Designing a minibinder against a Photobacterium DUF4426 protein

The target was a DUF4426 domain-containing protein from an unclassified Photobacterium, and the sequence used may be just one domain of it. Its site spanned helices, strands and loops, with a mix of hydrophobic, polar and charged side chains. All structures and binding effects described here were computed, and none were measured.

Target sequence: MKQLLVALIVLCSMSFPVSAEQLKNIGELEVHYSTFPSTFLTPDVAKTYRIQRSRYSALINVTVLDTSAEGKPAVAALVKGTARNLIGNQKDLNFREIREGDAIYYIAELTHANEERFRFNIDVSRQSTNGNIQFEQTYFSE

Starting binder, 66 residues: GELKERKMTVKLKDGKTVTVKIRYYEDSEDSTYYVYVYDDDGELIKEYEVKSLSLFEIFQIIISLQ

Structure prediction before any mutation:
Amino acid sequence: MKQLLVALIVLCSMSFPVSAEQLKNIGELEVHYSTFPSTFLTPDVAKTYRIQRSRYSALINVTVLDTSAEGKPAVAALVKGTARNLIGNQKDLNFREIREGDAIYYIAELTHANEERFRFNIDVSRQSTNGNIQFEQTYFSE
Amino acid sequence: GELKERKMTVKLKDGKTVTVKIRYYEDSEDSTYYVYVYDDDGELIKEYEVKSLSLFEIFQIIISLQ
């Protein structure tokens, strides 16, 4: 019997050495976020969504669920953000909405150097609900 | 078809990492993807197969590690 380990993308924000947060509640919204190398996509999926696969790029995914509705359906939201490296260079994150069935994903591509660390600042809003996600991630080009 | 492999590293809550490898045969009519998860000691802790690797399946793999 295989055991599933609880996995979390580690977030290093501000003054706390914390495990990566991949879920944040913002009012009635449940916001899930993750990041992974663009090379994790198969060529077919990357082609379908016009994502460039490269060892120098990563994807950031944000998914917004409405907990006030039955079944916590995915809902559209405004997702904006930046990634700032340790020397202060900032990149704007251009989130595209991608729909698969009832799922709604907001995906941004981020180019990075080997061992480059970014601090993320992502705003999520829907109707009168607004919130912010902050996390840190180091990327490797292998 | 030729066997291909993709991998990523995921950092767990406790600071440990796991490696996820996905293997598949390129240009095969059978779209089976073989998923393997290893701990940071190199021990296989999870394996299974999926018929497709859409964005949904990729995110389900990532979520299941958490």

Each step made one mutation in the current lead, the best design up to that point. The starting binder was the first lead. It could not be placed reliably on the target, so no contacts could be assigned to it.

Step 1 was L12I, at a leucine in the binder's first strand with no known target partner. Carrying L12I, the binder was predicted to bind about as well as the current lead. Moving the side chain's branch point left the pose uncertain, and the mutation was not kept.

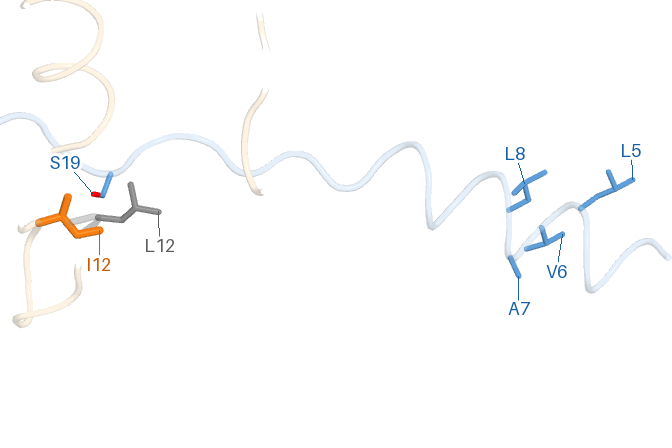
L12I, with the old side chain in gray, the new one in orange and target residues Leu5, Val6, Ala7, Leu8 and Ser19 in blue. Here and below, any dashes link polar atoms that lie close in one sampled model; the description keeps to bonds found in a majority of the models.

Step 2, V18E, put an acid in place of the binder's Val18, a second-strand residue with no assigned contacts. With V18E, the current lead was roughly matched as a predicted binder. The charge brought no dependable pose, and valine stayed.

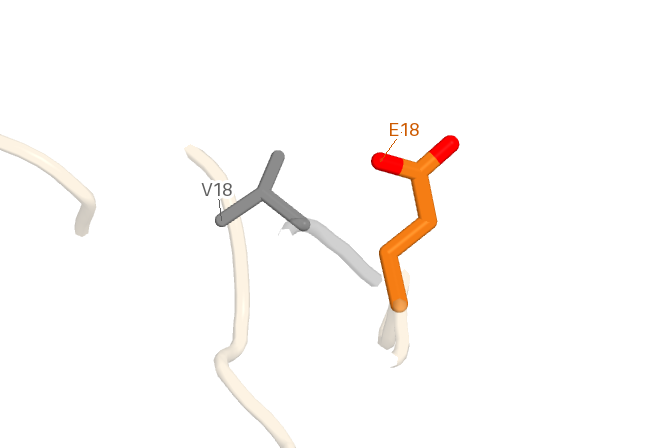
V18E, with the old binder laid onto the new pose and no target residue near enough to draw.

Step 3 was L65R, near the end of the binder's helix, where the leucine's partners were unknown. The variant's predicted engagement with the target faded. Its placement was still uncertain, so contacts could not explain the loss, and it was dropped.

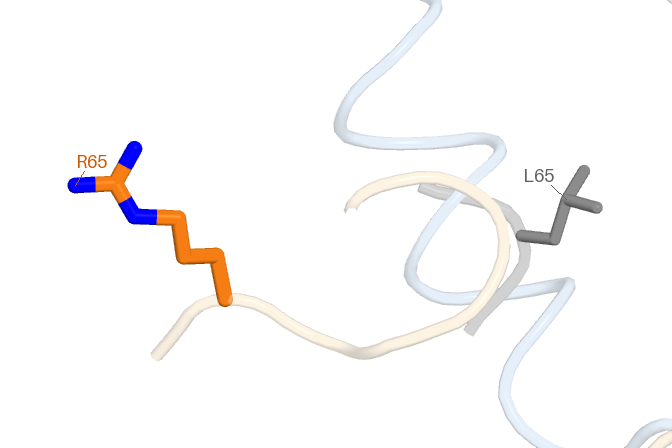
L65R, with the old binder overlaid on the new pose and no target residue in drawing range.

Step 4, S54G, removed the side chain of Ser54, in the loop before the binder's helix and as yet without defined contacts. The mutant was expected to bind much as the current lead did. Glycine allows more backbone freedom, but no clear pose emerged, and serine stayed.

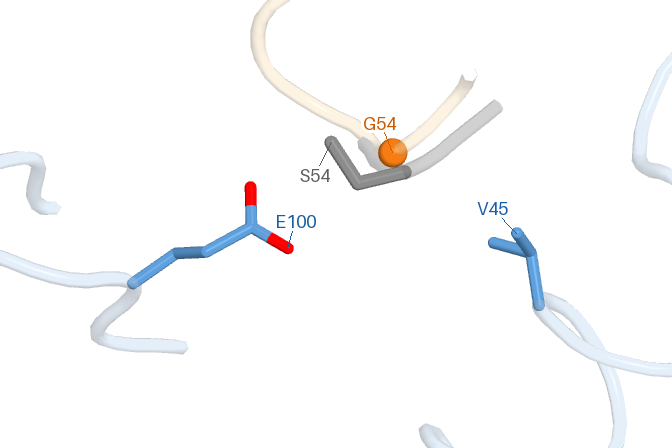
S54G, shown with target Val45 and Glu100.

Step 5 tried L53I at the neighboring loop leucine, also without assigned partners. Predicted affinity worsened. Isoleucine branches closer to the backbone and may have suited the loop less, though there was no reliable pose to check this against. Leucine was retained.

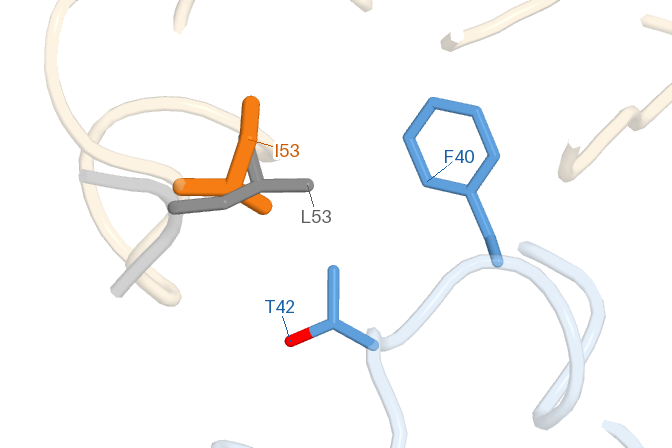
L53I, shown with target Phe40 and Thr42.

Step 6, V20I, enlarged the binder's Val20, a second-strand residue with no established contacts. Carrying V20I, the binder was impaired in predicted binding relative to the current lead. The pose remained unresolved, leaving the cost of the extra methyl group unexplained, and the mutation was discarded.

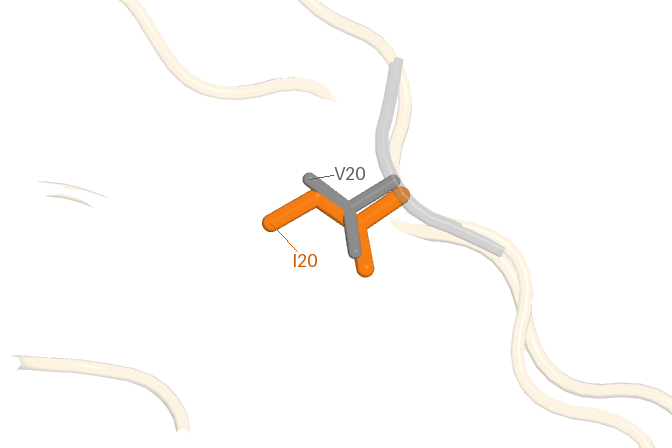
V20I, with the old binder laid onto the new pose and no target residue close enough to show.

Step 7, M8A, shortened Met8 in the binder's first strand, whose partners were likewise undefined. Against M8A, the current lead remained the better predicted binder. Losing a long hydrophobic side chain may have removed useful packing, but the placement was too uncertain to tell. Methionine stayed.

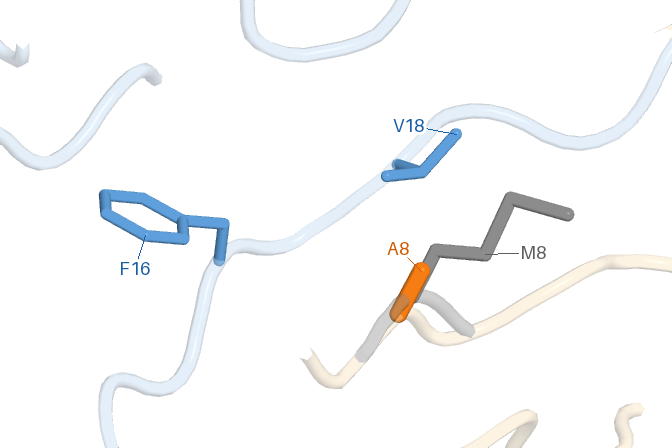
M8A, with the old binder overlaid on the new pose and target Phe16 and Val18 drawn.

Step 8 was F56R, near the start of the binder's helix, where the phenylalanine had no assigned contacts. The variant's predicted engagement with the target intensified greatly, and it became the current lead. The binder now had a credible pose. Arg56 formed a salt bridge with target Asp102 and hydrogen-bonded to the backbone of target Glu100, while its own backbone also bonded to Glu100. A positive, hydrogen-donating side chain probably suited this acidic patch far better than an aromatic ring did.

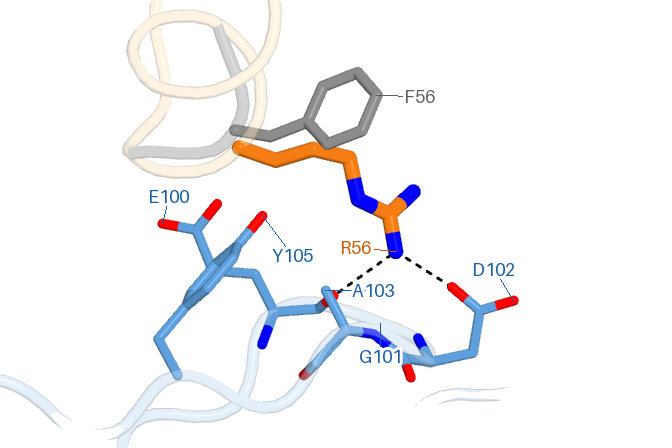
F56R, shown with target Glu100, Gly101, Asp102, Ala103 and Tyr105.

Step 9, K4E, reversed the charge of Lys4 in the binder's first strand, which had no lasting contact with the target. The mutant was expected to bind more avidly than the current lead, and it took over, with F56R retained. Glu4 made no lasting contact either, so direct interactions did not account for the gain. Longer-range electrostatics may have contributed.

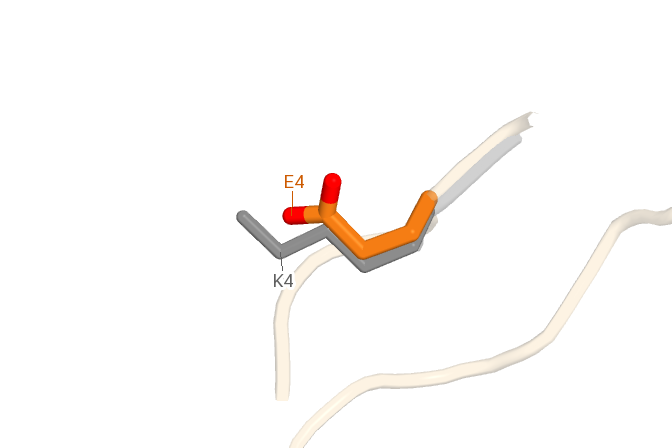
K4E, with no target residue near enough to draw.

Step 10 was F59N in the binder's helix, where Phe59 packed against target Phe36, Asn61, Tyr105 and Ile107. Predicted affinity worsened sharply. Asn59 hydrogen-bonded to target Ser34 and Asn61, and the pose shifted. The binder's Tyr24, Tyr33 and Leu55 gained contacts with target Arg53, Thr42 and Leu41, respectively. However, its Thr9 lost target Pro17 and a backbone bond to target Val18, and its Val10 lost target Ala20. A small amide apparently could not replace a ring on this largely hydrophobic surface, so phenylalanine stayed.

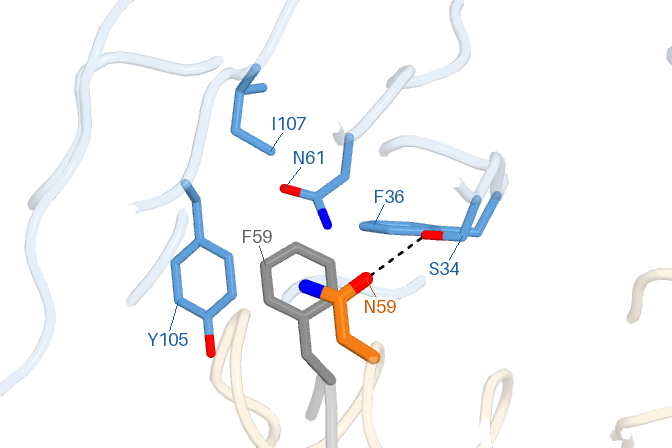
F59N, shown with target Ser34, Phe36, Asn61, Tyr105 and Ile107.

Step 11, K7Y, replaced the binder's first-strand Lys7, which only grazed target Phe40. Carrying K7Y, the binder was impaired in predicted binding relative to the current lead. Tyr7 rested against target Ser13, and the binder's Arg6 gained a hydrogen bond to the backbone of target Thr39. These added contacts did not explain the decline, and the mutation was dropped.

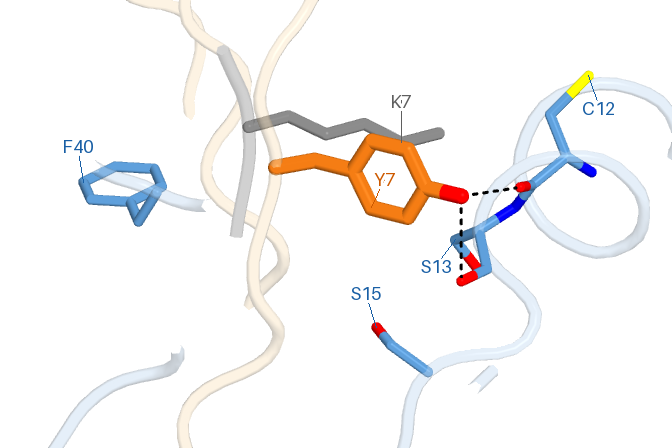
K7Y, shown with target Cys12, Ser13, Ser15 and Phe40.

Step 12 was T9V in the same strand, where Thr9 lay against target Ser15 and Pro17 and made a backbone-to-backbone hydrogen bond with target Val18. With T9V, the current lead was about matched as a predicted binder. Valine preserved all of these contacts, and the binder's Thr17 also reached target Pro17. The two side chains have similar shapes, so the hydroxyl seemed dispensable. The lead kept threonine.

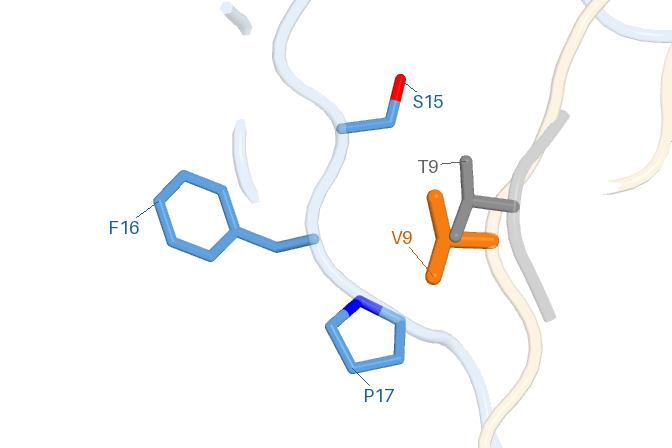
T9V, shown with target Ser15, Phe16 and Pro17.

Step 13, R6V, replaced the binder's first-strand Arg6, which packed against target Phe40 but sat near the like charge of target Arg53. The variant's predicted engagement with the target strengthened, and it became the current lead, alongside K4E and F56R. Val6 touched both Phe40 and Thr42 of the target, and the binder's Leu53 also reached Thr42. Valine likely relieved the repulsion while keeping a compact hydrophobic contact.

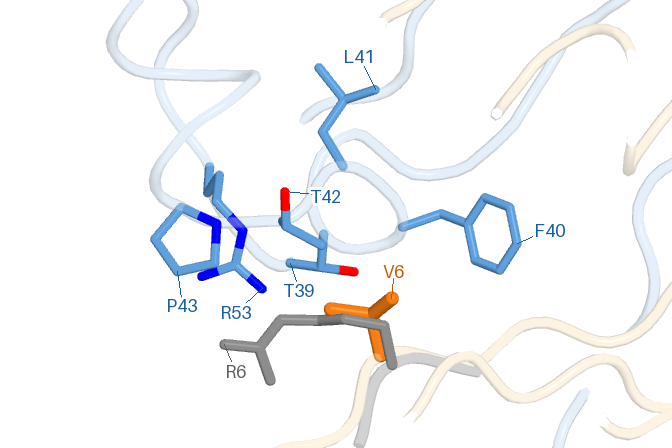
R6V, shown with target Thr39, Phe40, Leu41, Thr42, Pro43 and Arg53.

Step 14 was I22F in the binder's second strand, where Ile22 packed against target Phe40. The mutant was expected to bind far less avidly than the current lead. Phe22 still touched Phe40, but the pose moved. The binder's Tyr33 gained target Thr42, while its Val6 lost that residue, its Thr9 lost the backbone bond to target Val18, and its Val10 lost target Ala20. The ring was probably too bulky for the space, and isoleucine stayed.

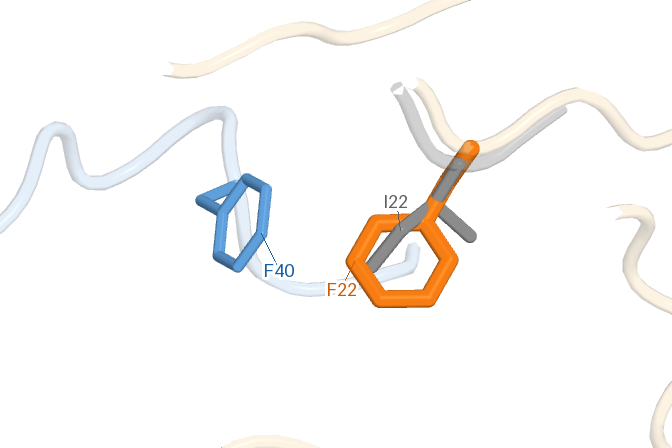
I22F, with the old binder laid onto the new pose and target Phe40 drawn.

Step 15 tried I63F late in the binder's helix, where Ile63 rested against target Glu21. Predicted affinity was roughly maintained. Phe63 kept that contact, and the binder's Glu57 no longer lay close to the like charge of target Glu100. The position seemed to have room for a ring but little use for one, and the lead was unchanged.

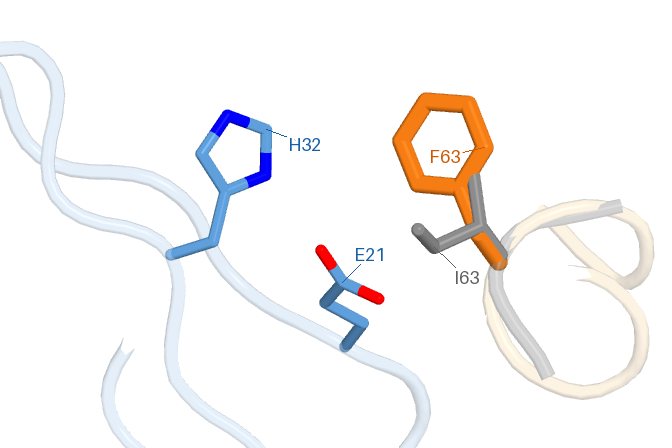
I63F, shown with target Glu21 and His32.

Step 16, S54A, returned to the binder's loop, where Ser54 now hydrogen-bonded to target Glu100. Carrying S54A, the binder was essentially unchanged in predicted binding. Ala54 only brushed target Val45 and Glu100, and the binder's Leu53 lost target Thr42. The serine's hydrogen bond was apparently worth little, but the mutation offered no gain and was not kept.

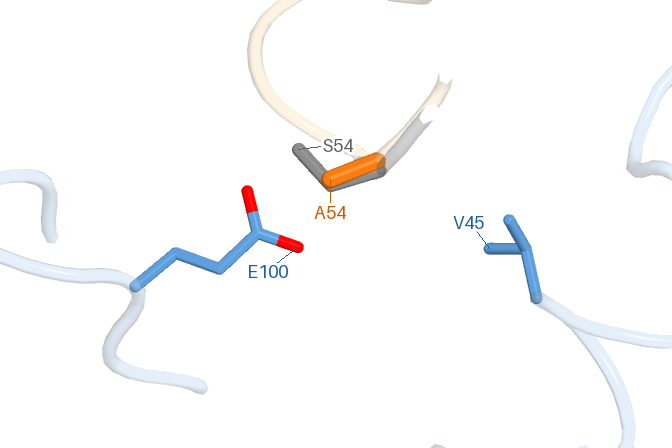
S54A, shown with target Val45 and Glu100.

Step 17, S54D, put an acid in place of the same serine and its bond to target Glu100. With S54D, the current lead was about matched as a predicted binder. Asp54 lay against Glu100 despite their like charges, while the binder's Glu57 was no longer close to it and its Thr9 picked up target Ser15. One repulsion may have been traded for another, although the similar results with glycine and alanine suggested a simply tolerant position. Serine stayed.

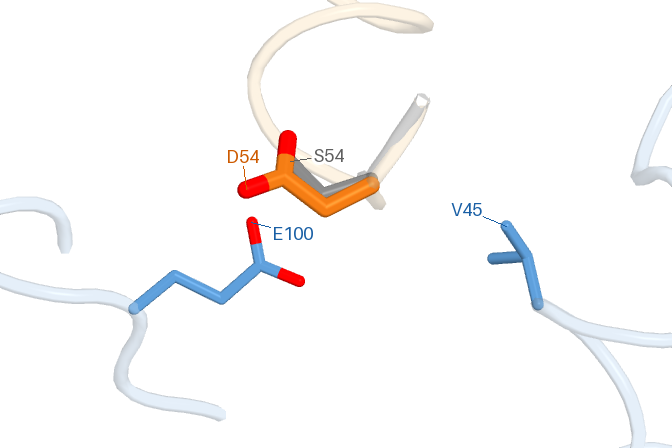
S54D, shown with target Val45 and Glu100.

The best design overall was K4E+R6V+F56R. It was predicted to bind far better than the starting binder, with a confidently modelled interface.

Final binder: GELEEVKMTVKLKDGKTVTVKIRYYEDSEDSTYYVYVYDDDGELIKEYEVKSLSLREIFQIIISLQ

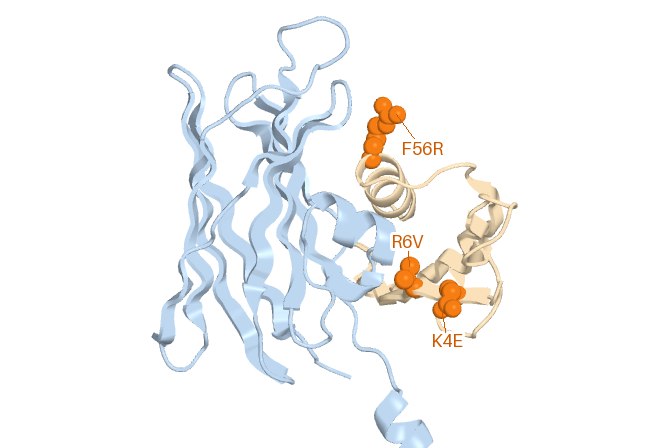
The whole final complex, with the target in pale blue, the binder in pale orange and the side chains that differ from the start as orange spheres.

The predictions favored a hydrophobic core with polar contacts at its edges. Target Phe40 was central, meeting the binder's Val6, Met8, Val20, Ile22, Ile58 and Ile62. Aliphatic side chains suited this cluster: valine beat arginine at position 6, and a ring at 22 was very costly. Shrinking Met8, enlarging Val20 and swapping Leu53 for isoleucine were also unfavorable, though tested only before a reliable pose existed. Along the binder's helix, Phe59 covered target Phe36, Asn61, Tyr105 and Ile107, and fared far better than asparagine. The binder's Leu55 packed against target Val45, Tyr49, Ile98 and Tyr105.

At one edge, the backbones of binder Thr9 and Lys11 paired with the target's Val18 to Ala20 stretch, and both large predicted losses disturbed that pairing. At the other, the backbones of binder residues 55 and 56 bonded to target Glu100. Arginine was strongly preferred over phenylalanine at 56, although its salt bridge to target Asp102 was not evident in the final model. Binder positions 9, 54 and 63 tolerated the substitutions tried, and glutamate was favored over lysine at 4 without a direct contact. Overall, the predictions argued against positive charge beside target Arg53, extra bulk against target Phe40, and giving up the ring at binder position 59 for hydrogen bonds.